# An antibody Fv against an archaeal PUA-like domain protein

The target was an Archaeoglobales protein containing an RNA-binding PUA-like domain of the rRNA small subunit methyltransferase F type. Its site spanned helices, strands and loops, mixing aliphatic and aromatic side chains with charged ones.

Target sequence: MKEKIANFLEKQFGISKEEFFSLNLEFEERGKRRVYAFKPCNLDLPTYHYGIYFGTLDDNGFRLSIEGCFLVGKFAKKNVLTVDDEKALAWMSGKDIECNLRGYVIVKWRKFFLGCGKANGKILRNFVPKNRRIAVSESSL

Starting Fv: VH: QVQLVQSGAEVKKPGASVKVSCKAFGYTSAIQLIHWVRQAPGQGLEWVGWILFELGYTKYAQKFQGRVTMTRDTSISTAYMELSRLRSDDTAVYYCARGPILFAIGDNLVWGQGTMVTVSS VL: DIQMTQSPSSVSASVGDRVTIACRASQDISNKLNWYQQRPGKAPQLLIYAATNLASGVPSRFSGSGSGTDFTLTINSLQPEDFATYYCQQNDTNSWTFGGGTKLEIK

Predicted starting complex, target first:
């Protein structure tokens, strides 16, 4: 499990195995290829008893969750899309955004990691869960 | 460790305005909503609204639309809630609470100590 | 708007008792429900998140169950420090909604 995830993260994002293993995470698959991380040492995550959804395995890659991006995004060397304020708001609102990359892409805004999407060379598909999106109204603007 | 410290108690007359501050101490790696929640004496918790701290966007509960304004000063890590045209039923403890927007990790919620606002003639 | 109906509004119990508190959402909120404990004169403290997960430092005598619309907080062996008011809160949207509260009084 851990080695397979490490291989995908290295291929997809340039995250070295040394950097990934330094987190001292343990992993468990639950349900439809959903991978949970637990017992984080020296991490700024508050809970580890029940595991944190880390990402989803597919046949050809690993899609990081938002929390997965918090954990490993600092080590990523490629397939990172840095966005401005307008694109960050669009992303956090659940919208797809323009992206010239292909495959899984980590979205970065200022010092923050906003999650992982899948890009086809034109559009980065948004996977932010509906209940985690910002509902911004015109009266709020 | 993150901590929220609110401004001191206020006594106001009906028709006045009050501005409560909420200063954050400590590091966070996540984008934050600052929620405001109030509690009248002997009553339950009532959501007032939120501000997206990094961008300043807001959402208010319908009950407070037109009377509440939430702002922030990113240079001093402080959020503000101003409530205008005060009436006696606005007497409450006002709490700020911080949670990440993209929150999936439950115990990342932090509450301020509360600010008592008393509205009386 | 998602409405949260909490029952009972108060309960009187003895140290060592098992107490259950119910919360019902007006629509399916999956597991997006928090429980808070509020002691007199203090800010609310997160007790349970995502319906079933204990927050850091919360004793194991607390447990949460349910999903969808019906949720329960259980205290298995009531202690003197558990005298407080308990609130459920939907977290399915960022526009928070709280239950009306349950005041737990020790006999």

All structures and effects on binding were computed, and none was tested by experiment. Antibody residues are marked HC (heavy chain) or LC (light chain) and numbered sequentially along each chain; unmarked residues belong to the target.

## CDR-H2 beside Leu89

The first candidate, HC Tyr57→Val, replaced a ring that lay against Leu89 and Leu141. It ranked better than the start and became the current lead. Valine kept only Leu89, while HC Ala104 gained Phe70 and HC Ile31 lost Met92 and Leu114. A less bulky side chain may have fitted this spot more easily.

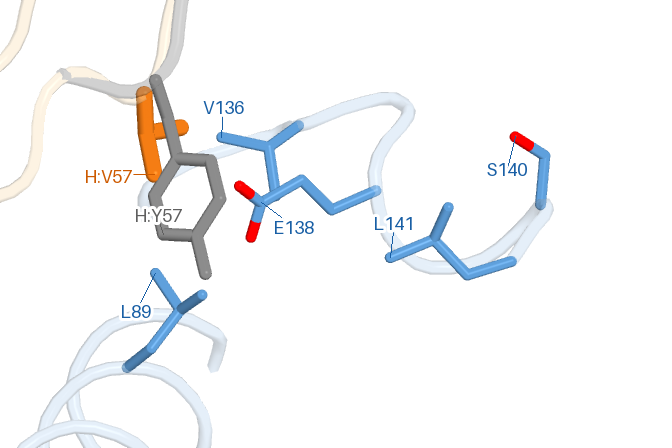
HC Tyr57→Val near Leu89 and Leu141, with the old side chain gray, the new one orange and target residues blue. Each close-up shows one of several predicted models, with close polar atoms joined by dashes; the text goes by what most predictions agree on, which may be fewer bonds.

HC Leu55→Gly + LC Asn94→Ser changed a leucine resting on Asp85, Leu89 and Trp109 and an asparagine that grazed Arg133. The candidate ranked far lower and could not be placed reliably on the target. Loss of the leucine's nonpolar packing was the likely cause, although neither mutation was tried alone.

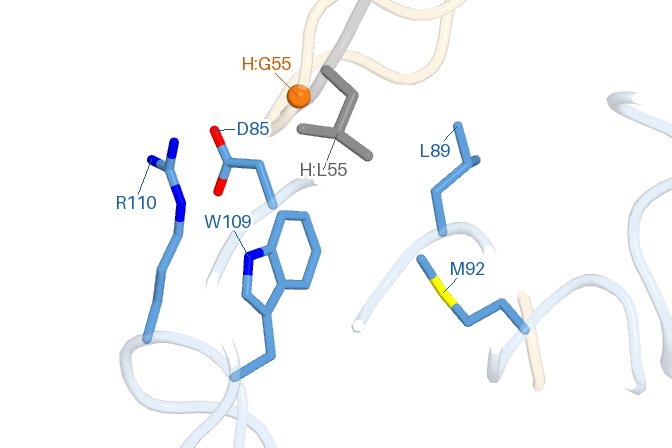
HC Leu55→Gly near Asp85, Leu89 and Trp109.

## CDR-H1 and the rim of the site

HC Ala30→Thr altered a residue in faint contact with Phe112. Predicted binding stayed about the same, and the mutation was not kept. Threonine engaged Phe112 no more closely, while HC Ala104 lost Phe70 and HC Ile105 lost Leu71.

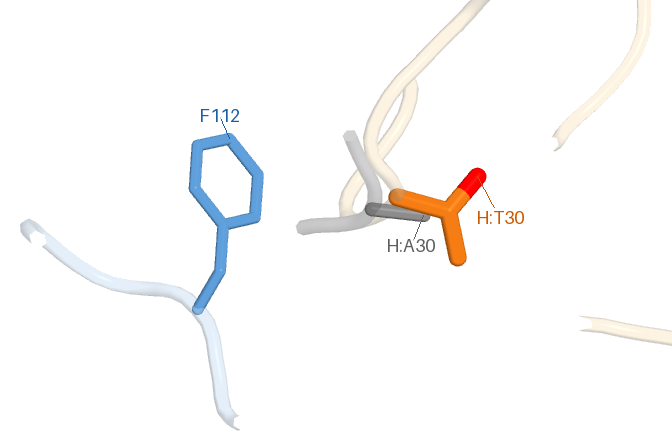
HC Ala30→Thr beside Phe112.

In HC Ser29→Ala + HC Glu54→Asp, the serine had touched Phe70, and the glutamate Trp109 and Phe112. The pair scored below the current lead. Both new residues kept those partners, and a backbone hydrogen bond linked HC Asp54 to Arg110, but the same HC Ala104 and HC Ile105 contacts lapsed. Those losses had been harmless before, so the contacts did not explain the decline.

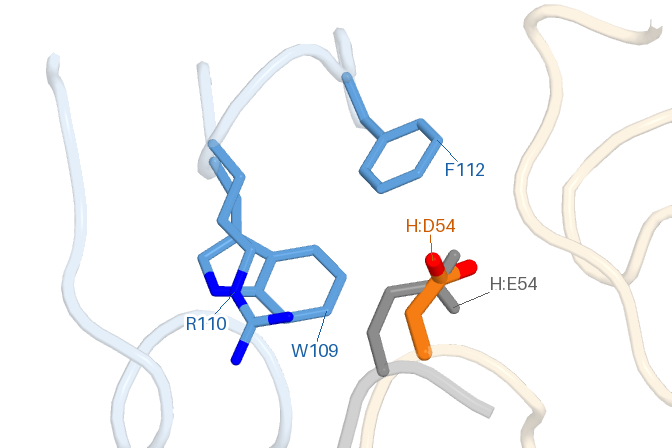
HC Glu54→Asp near Trp109, Arg110 and Phe112.

HC Thr28→Ile replaced a residue that brushed Lys111. It ranked level with the current lead and was set aside. Isoleucine also only skimmed Lys111, probably leaving its added nonpolar surface unused.

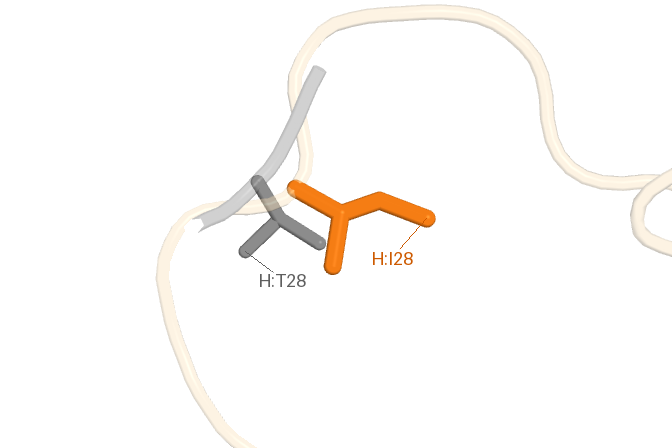
HC Thr28→Ile, with no target residue near enough to be drawn.

LC Asp92→Ser removed a charge at the fringe of Asn131. The prediction hardly moved, and the current lead stayed. Serine's contact was equally marginal, suggesting that the charge mattered little; elsewhere, HC Phe103 replaced HC Ala104 against Phe70.

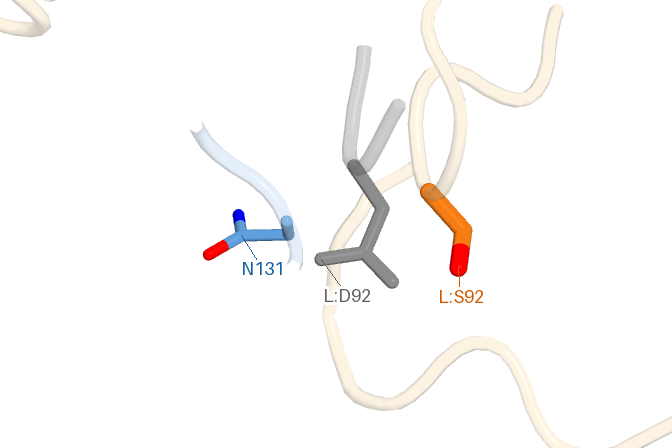
LC Asp92→Ser beside Asn131.

## CDR-H3 beside Glu67

HC Phe103→Val shortened a side chain that leaned on Glu67. The candidate ranked about the same and was not retained. Valine took over the Phe70 contact from HC Ala104, which gained a backbone hydrogen bond to Glu67, apparently an even exchange.

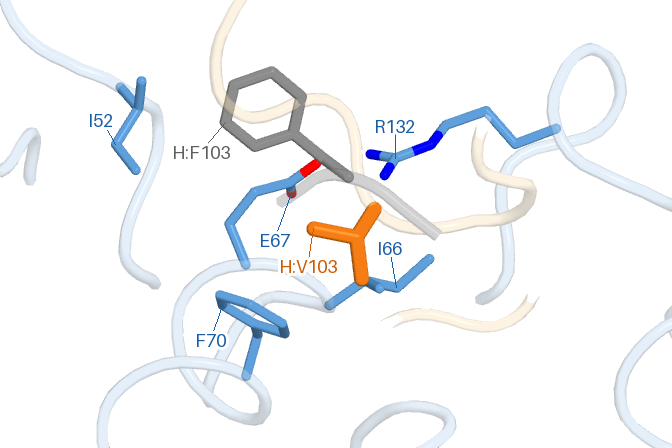
HC Phe103→Val near Ile66, Glu67 and Phe70.

HC Phe103→Ser put a small polar group in place of that ring beside Glu67. It too scored alongside the current lead, which was kept. Serine formed hydrogen bonds to Glu67 and Arg132, so polar contacts seemed able to substitute for packing here.

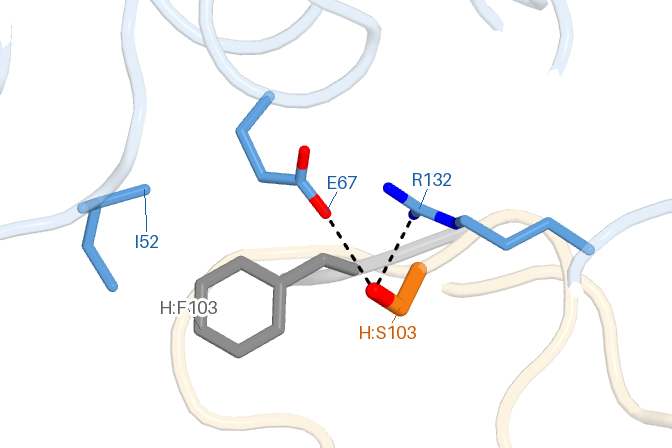
HC Phe103→Ser near Ile52, Glu67 and Arg132.

## The surface around Met92 and Trp109

HC Ile31→Phe enlarged a CDR-H1 residue seated against Trp109 and Phe112. Predicted binding was weaker. The ring kept Trp109 and reached Met92, Leu114 and Ile134, but gave up Phe112. Despite its wider reach, it may have been too bulky to settle well.

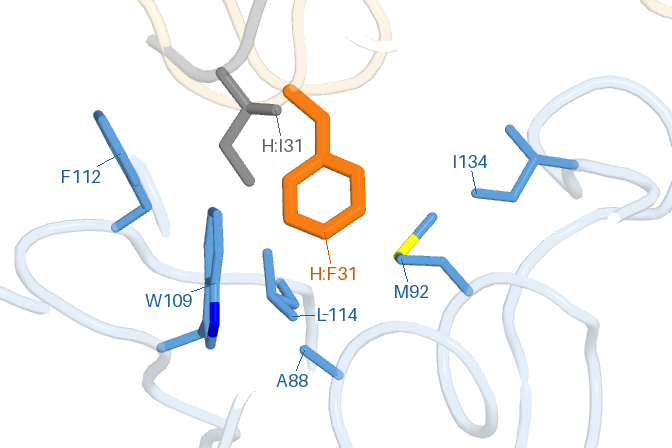
HC Ile31→Phe among Met92, Trp109, Phe112, Leu114 and Ile134.

HC Ile31→Pro replaced the same neighbor of Trp109 and Phe112. This candidate came out ahead in the prediction and became the current lead. Proline held both aromatic partners and added Met92 and Leu114. Among other shifts, HC Leu33 reached Ile134 and HC Phe103 reached Phe70. The compact ring probably fitted without crowding, and its restricted backbone may have steadied the loop.

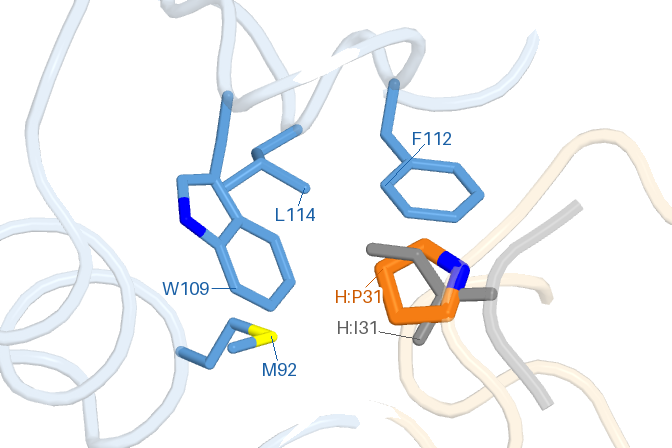
HC Ile31→Pro among Met92, Trp109, Phe112 and Leu114.

HC Leu55→Asp + HC Ile101→Val changed the leucine on Asp85, Leu89 and Trp109, together with a CDR-H3 isoleucine on Met92 and Ile134. The candidate scored far below the current lead, and no dependable model of its complex emerged. A carboxylate would be costly to bury against nonpolar residues and could repel Asp85. That reading agreed with the earlier glycine candidate, though the valine may have contributed.

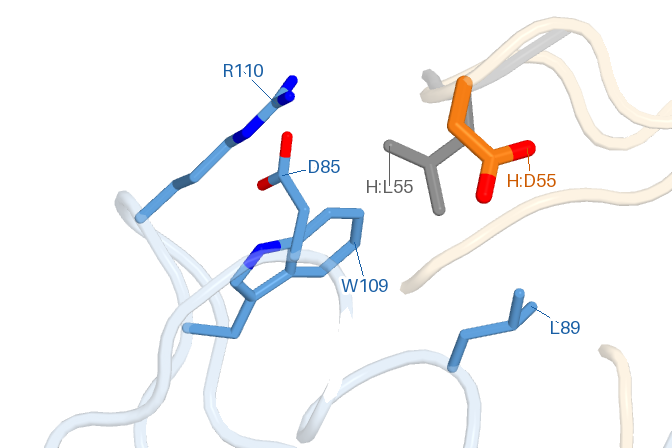
HC Leu55→Asp laid onto the earlier design's pose, near Asp85, Leu89 and Trp109.

HC Ile101→Leu + LC Lys32→Arg altered that isoleucine on Met92 and Ile134, and a CDR-L1 lysine touching Asn131. The pair ranked higher, and both mutations were carried forward. Leucine kept the same partners, arginine added Lys130 despite their like charges, and LC Asn91 met Asn131, while a few other contacts lapsed. Either leucine's different branching or arginine's broader surface could have helped.

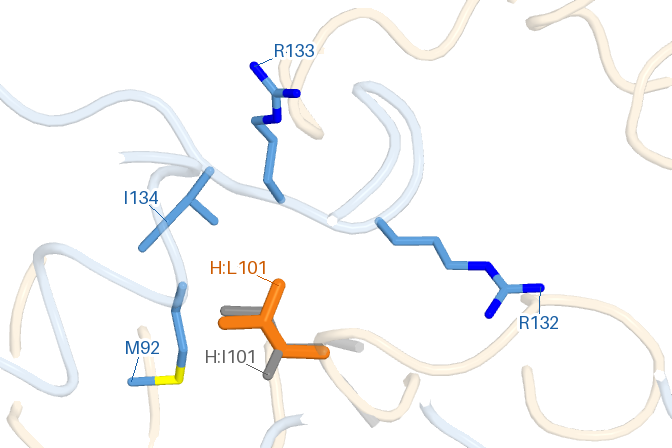
HC Ile101→Leu near Met92, Arg132 and Ile134.

HC Val57→Gln changed a residue that by then lay against Val136. Predicted binding was essentially unchanged, and valine stayed. Glutamine made the same contact, suggesting that this position accepted polar or nonpolar side chains slimmer than tyrosine.

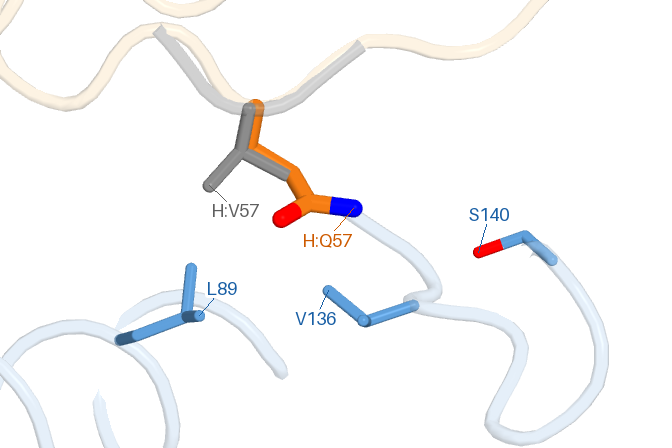
HC Val57→Gln near Leu89, Val136 and Ser140.

HC Leu102→Tyr replaced a CDR-H3 residue nestled among Ile66, Met92, Leu114 and Val128, its backbone hydrogen-bonded to Arg132. The candidate ranked worse. Tyrosine kept a backbone bond to Arg132 but traded Met92 and Val128 for packing against Phe70 and Arg132. Hydrogen bonds from HC Ala104 to Glu67 and from LC Asn91 to Asn131 disappeared. The larger, more polar ring probably fitted poorly and displaced its neighbors.

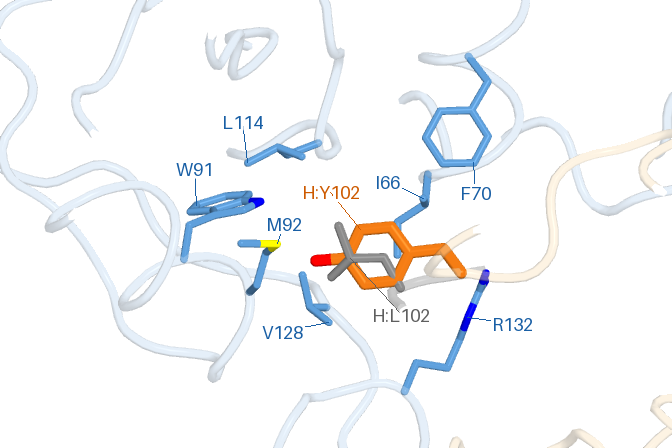
HC Leu102→Tyr among Ile66, Phe70, Met92, Leu114, Val128 and Arg132.

## The light chain and adjoining CDR-H3

LC Thr93→Val changed a CDR-L3 residue that touched Arg133 and Ile134 and shared a backbone hydrogen bond with Lys130. Predicted binding was stronger, making this the current lead. Valine lay against Arg132 and Ile134 without that bond, and the charge of LC Arg32 no longer sat close to Lys130. HC Leu55 gained Leu141, HC Val57 gained Ser140, and HC Lys59 bonded to the Ala135 backbone, although HC Leu33 lost Ile134 and HC Leu102 lost Val128. Swapping a hydroxyl for a methyl probably suited the surface beside Ile134 and may have let the Fv settle differently.

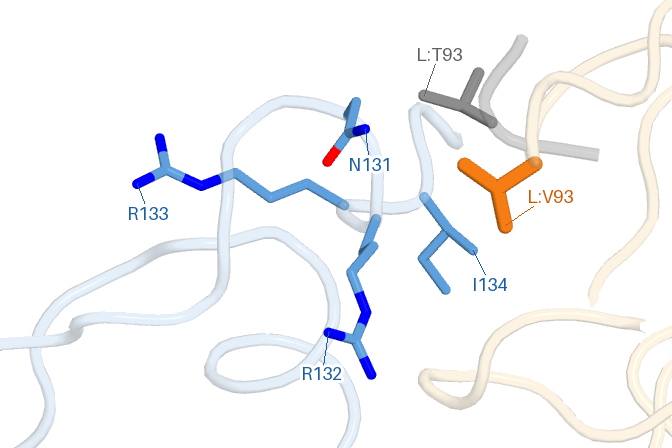
LC Thr93→Val near Arg132, Arg133 and Ile134, with the old binder laid onto the new pose.

HC Gly106→Pro + LC Tyr49→Trp replaced a glycine with no consistent target partner and a framework tyrosine that just reached the target's Tyr50. The pair came out even in the prediction and was not adopted. Neither new residue held a steady target contact, which probably explained the tie, though HC Tyr27 gained Lys111.

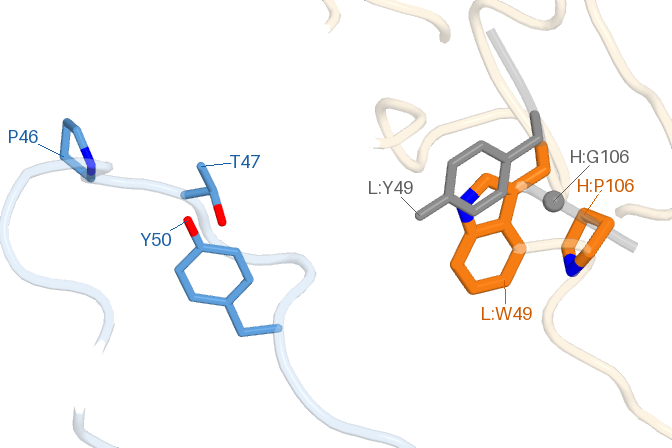
HC Gly106→Pro + LC Tyr49→Trp with the target's Pro46, Thr47 and Tyr50.

HC Asp107→Gly removed a side chain that had no lasting contact with the target. It ranked about the same, leaving the current lead in place. Glycine found no partner either, consistent with a position outside the interface.

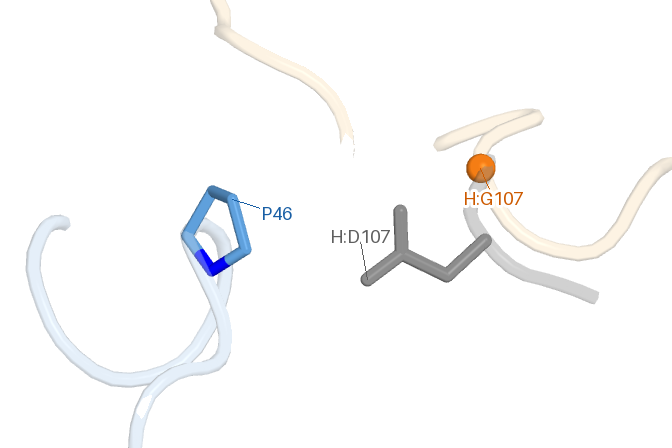
HC Asp107→Gly near Pro46.

## The interface as a whole

The best design combined HC Ile31→Pro + HC Tyr57→Val + HC Ile101→Leu + LC Lys32→Arg + LC Thr93→Val. It ranked far better than the start, and its interface was predicted with confidence.

Final Fv: VH: QVQLVQSGAEVKKPGASVKVSCKAFGYTSAPQLIHWVRQAPGQGLEWVGWILFELGVTKYAQKFQGRVTMTRDTSISTAYMELSRLRSDDTAVYYCARGPLLFAIGDNLVWGQGTMVTVSS VL: DIQMTQSPSSVSASVGDRVTIACRASQDISNRLNWYQQRPGKAPQLLIYAATNLASGVPSRFSGSGSGTDFTLTINSLQPEDFATYYCQQNDVNSWTFGGGTKLEIK

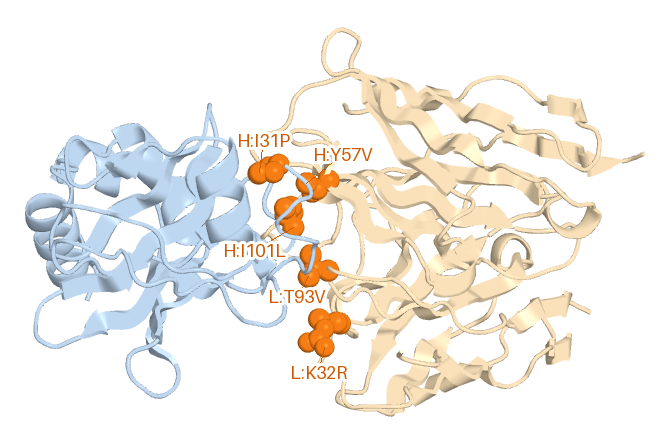
The final complex, with the target pale blue, the binder pale orange and side chains that differ from the start as orange spheres.

The predictions favored compact or medium-sized nonpolar side chains on the target's hydrophobic surface. HC Pro31 sat against Trp109, Phe112 and Leu114, and HC Leu55 against Leu89 and Trp109. HC Leu101 and HC Leu102 together covered Ile66, Met92, Leu114 and Ile134, with LC Val93 also on Ile134. Hydrogen bonds involving backbone atoms framed this packing, linking HC Glu54 to Arg110, HC Leu102 to Arg132, HC Lys59 to Ala135, and LC Asn94 to Arg133 and Ala135.

The predictions disfavored the aromatic rings tried at HC positions 31, 57 and 102, and most of all the paired mutations that put glycine or aspartate at HC position 55. HC position 103 tolerated varied chemistry, and mutations at residues with little or no target contact left predicted binding about where it was.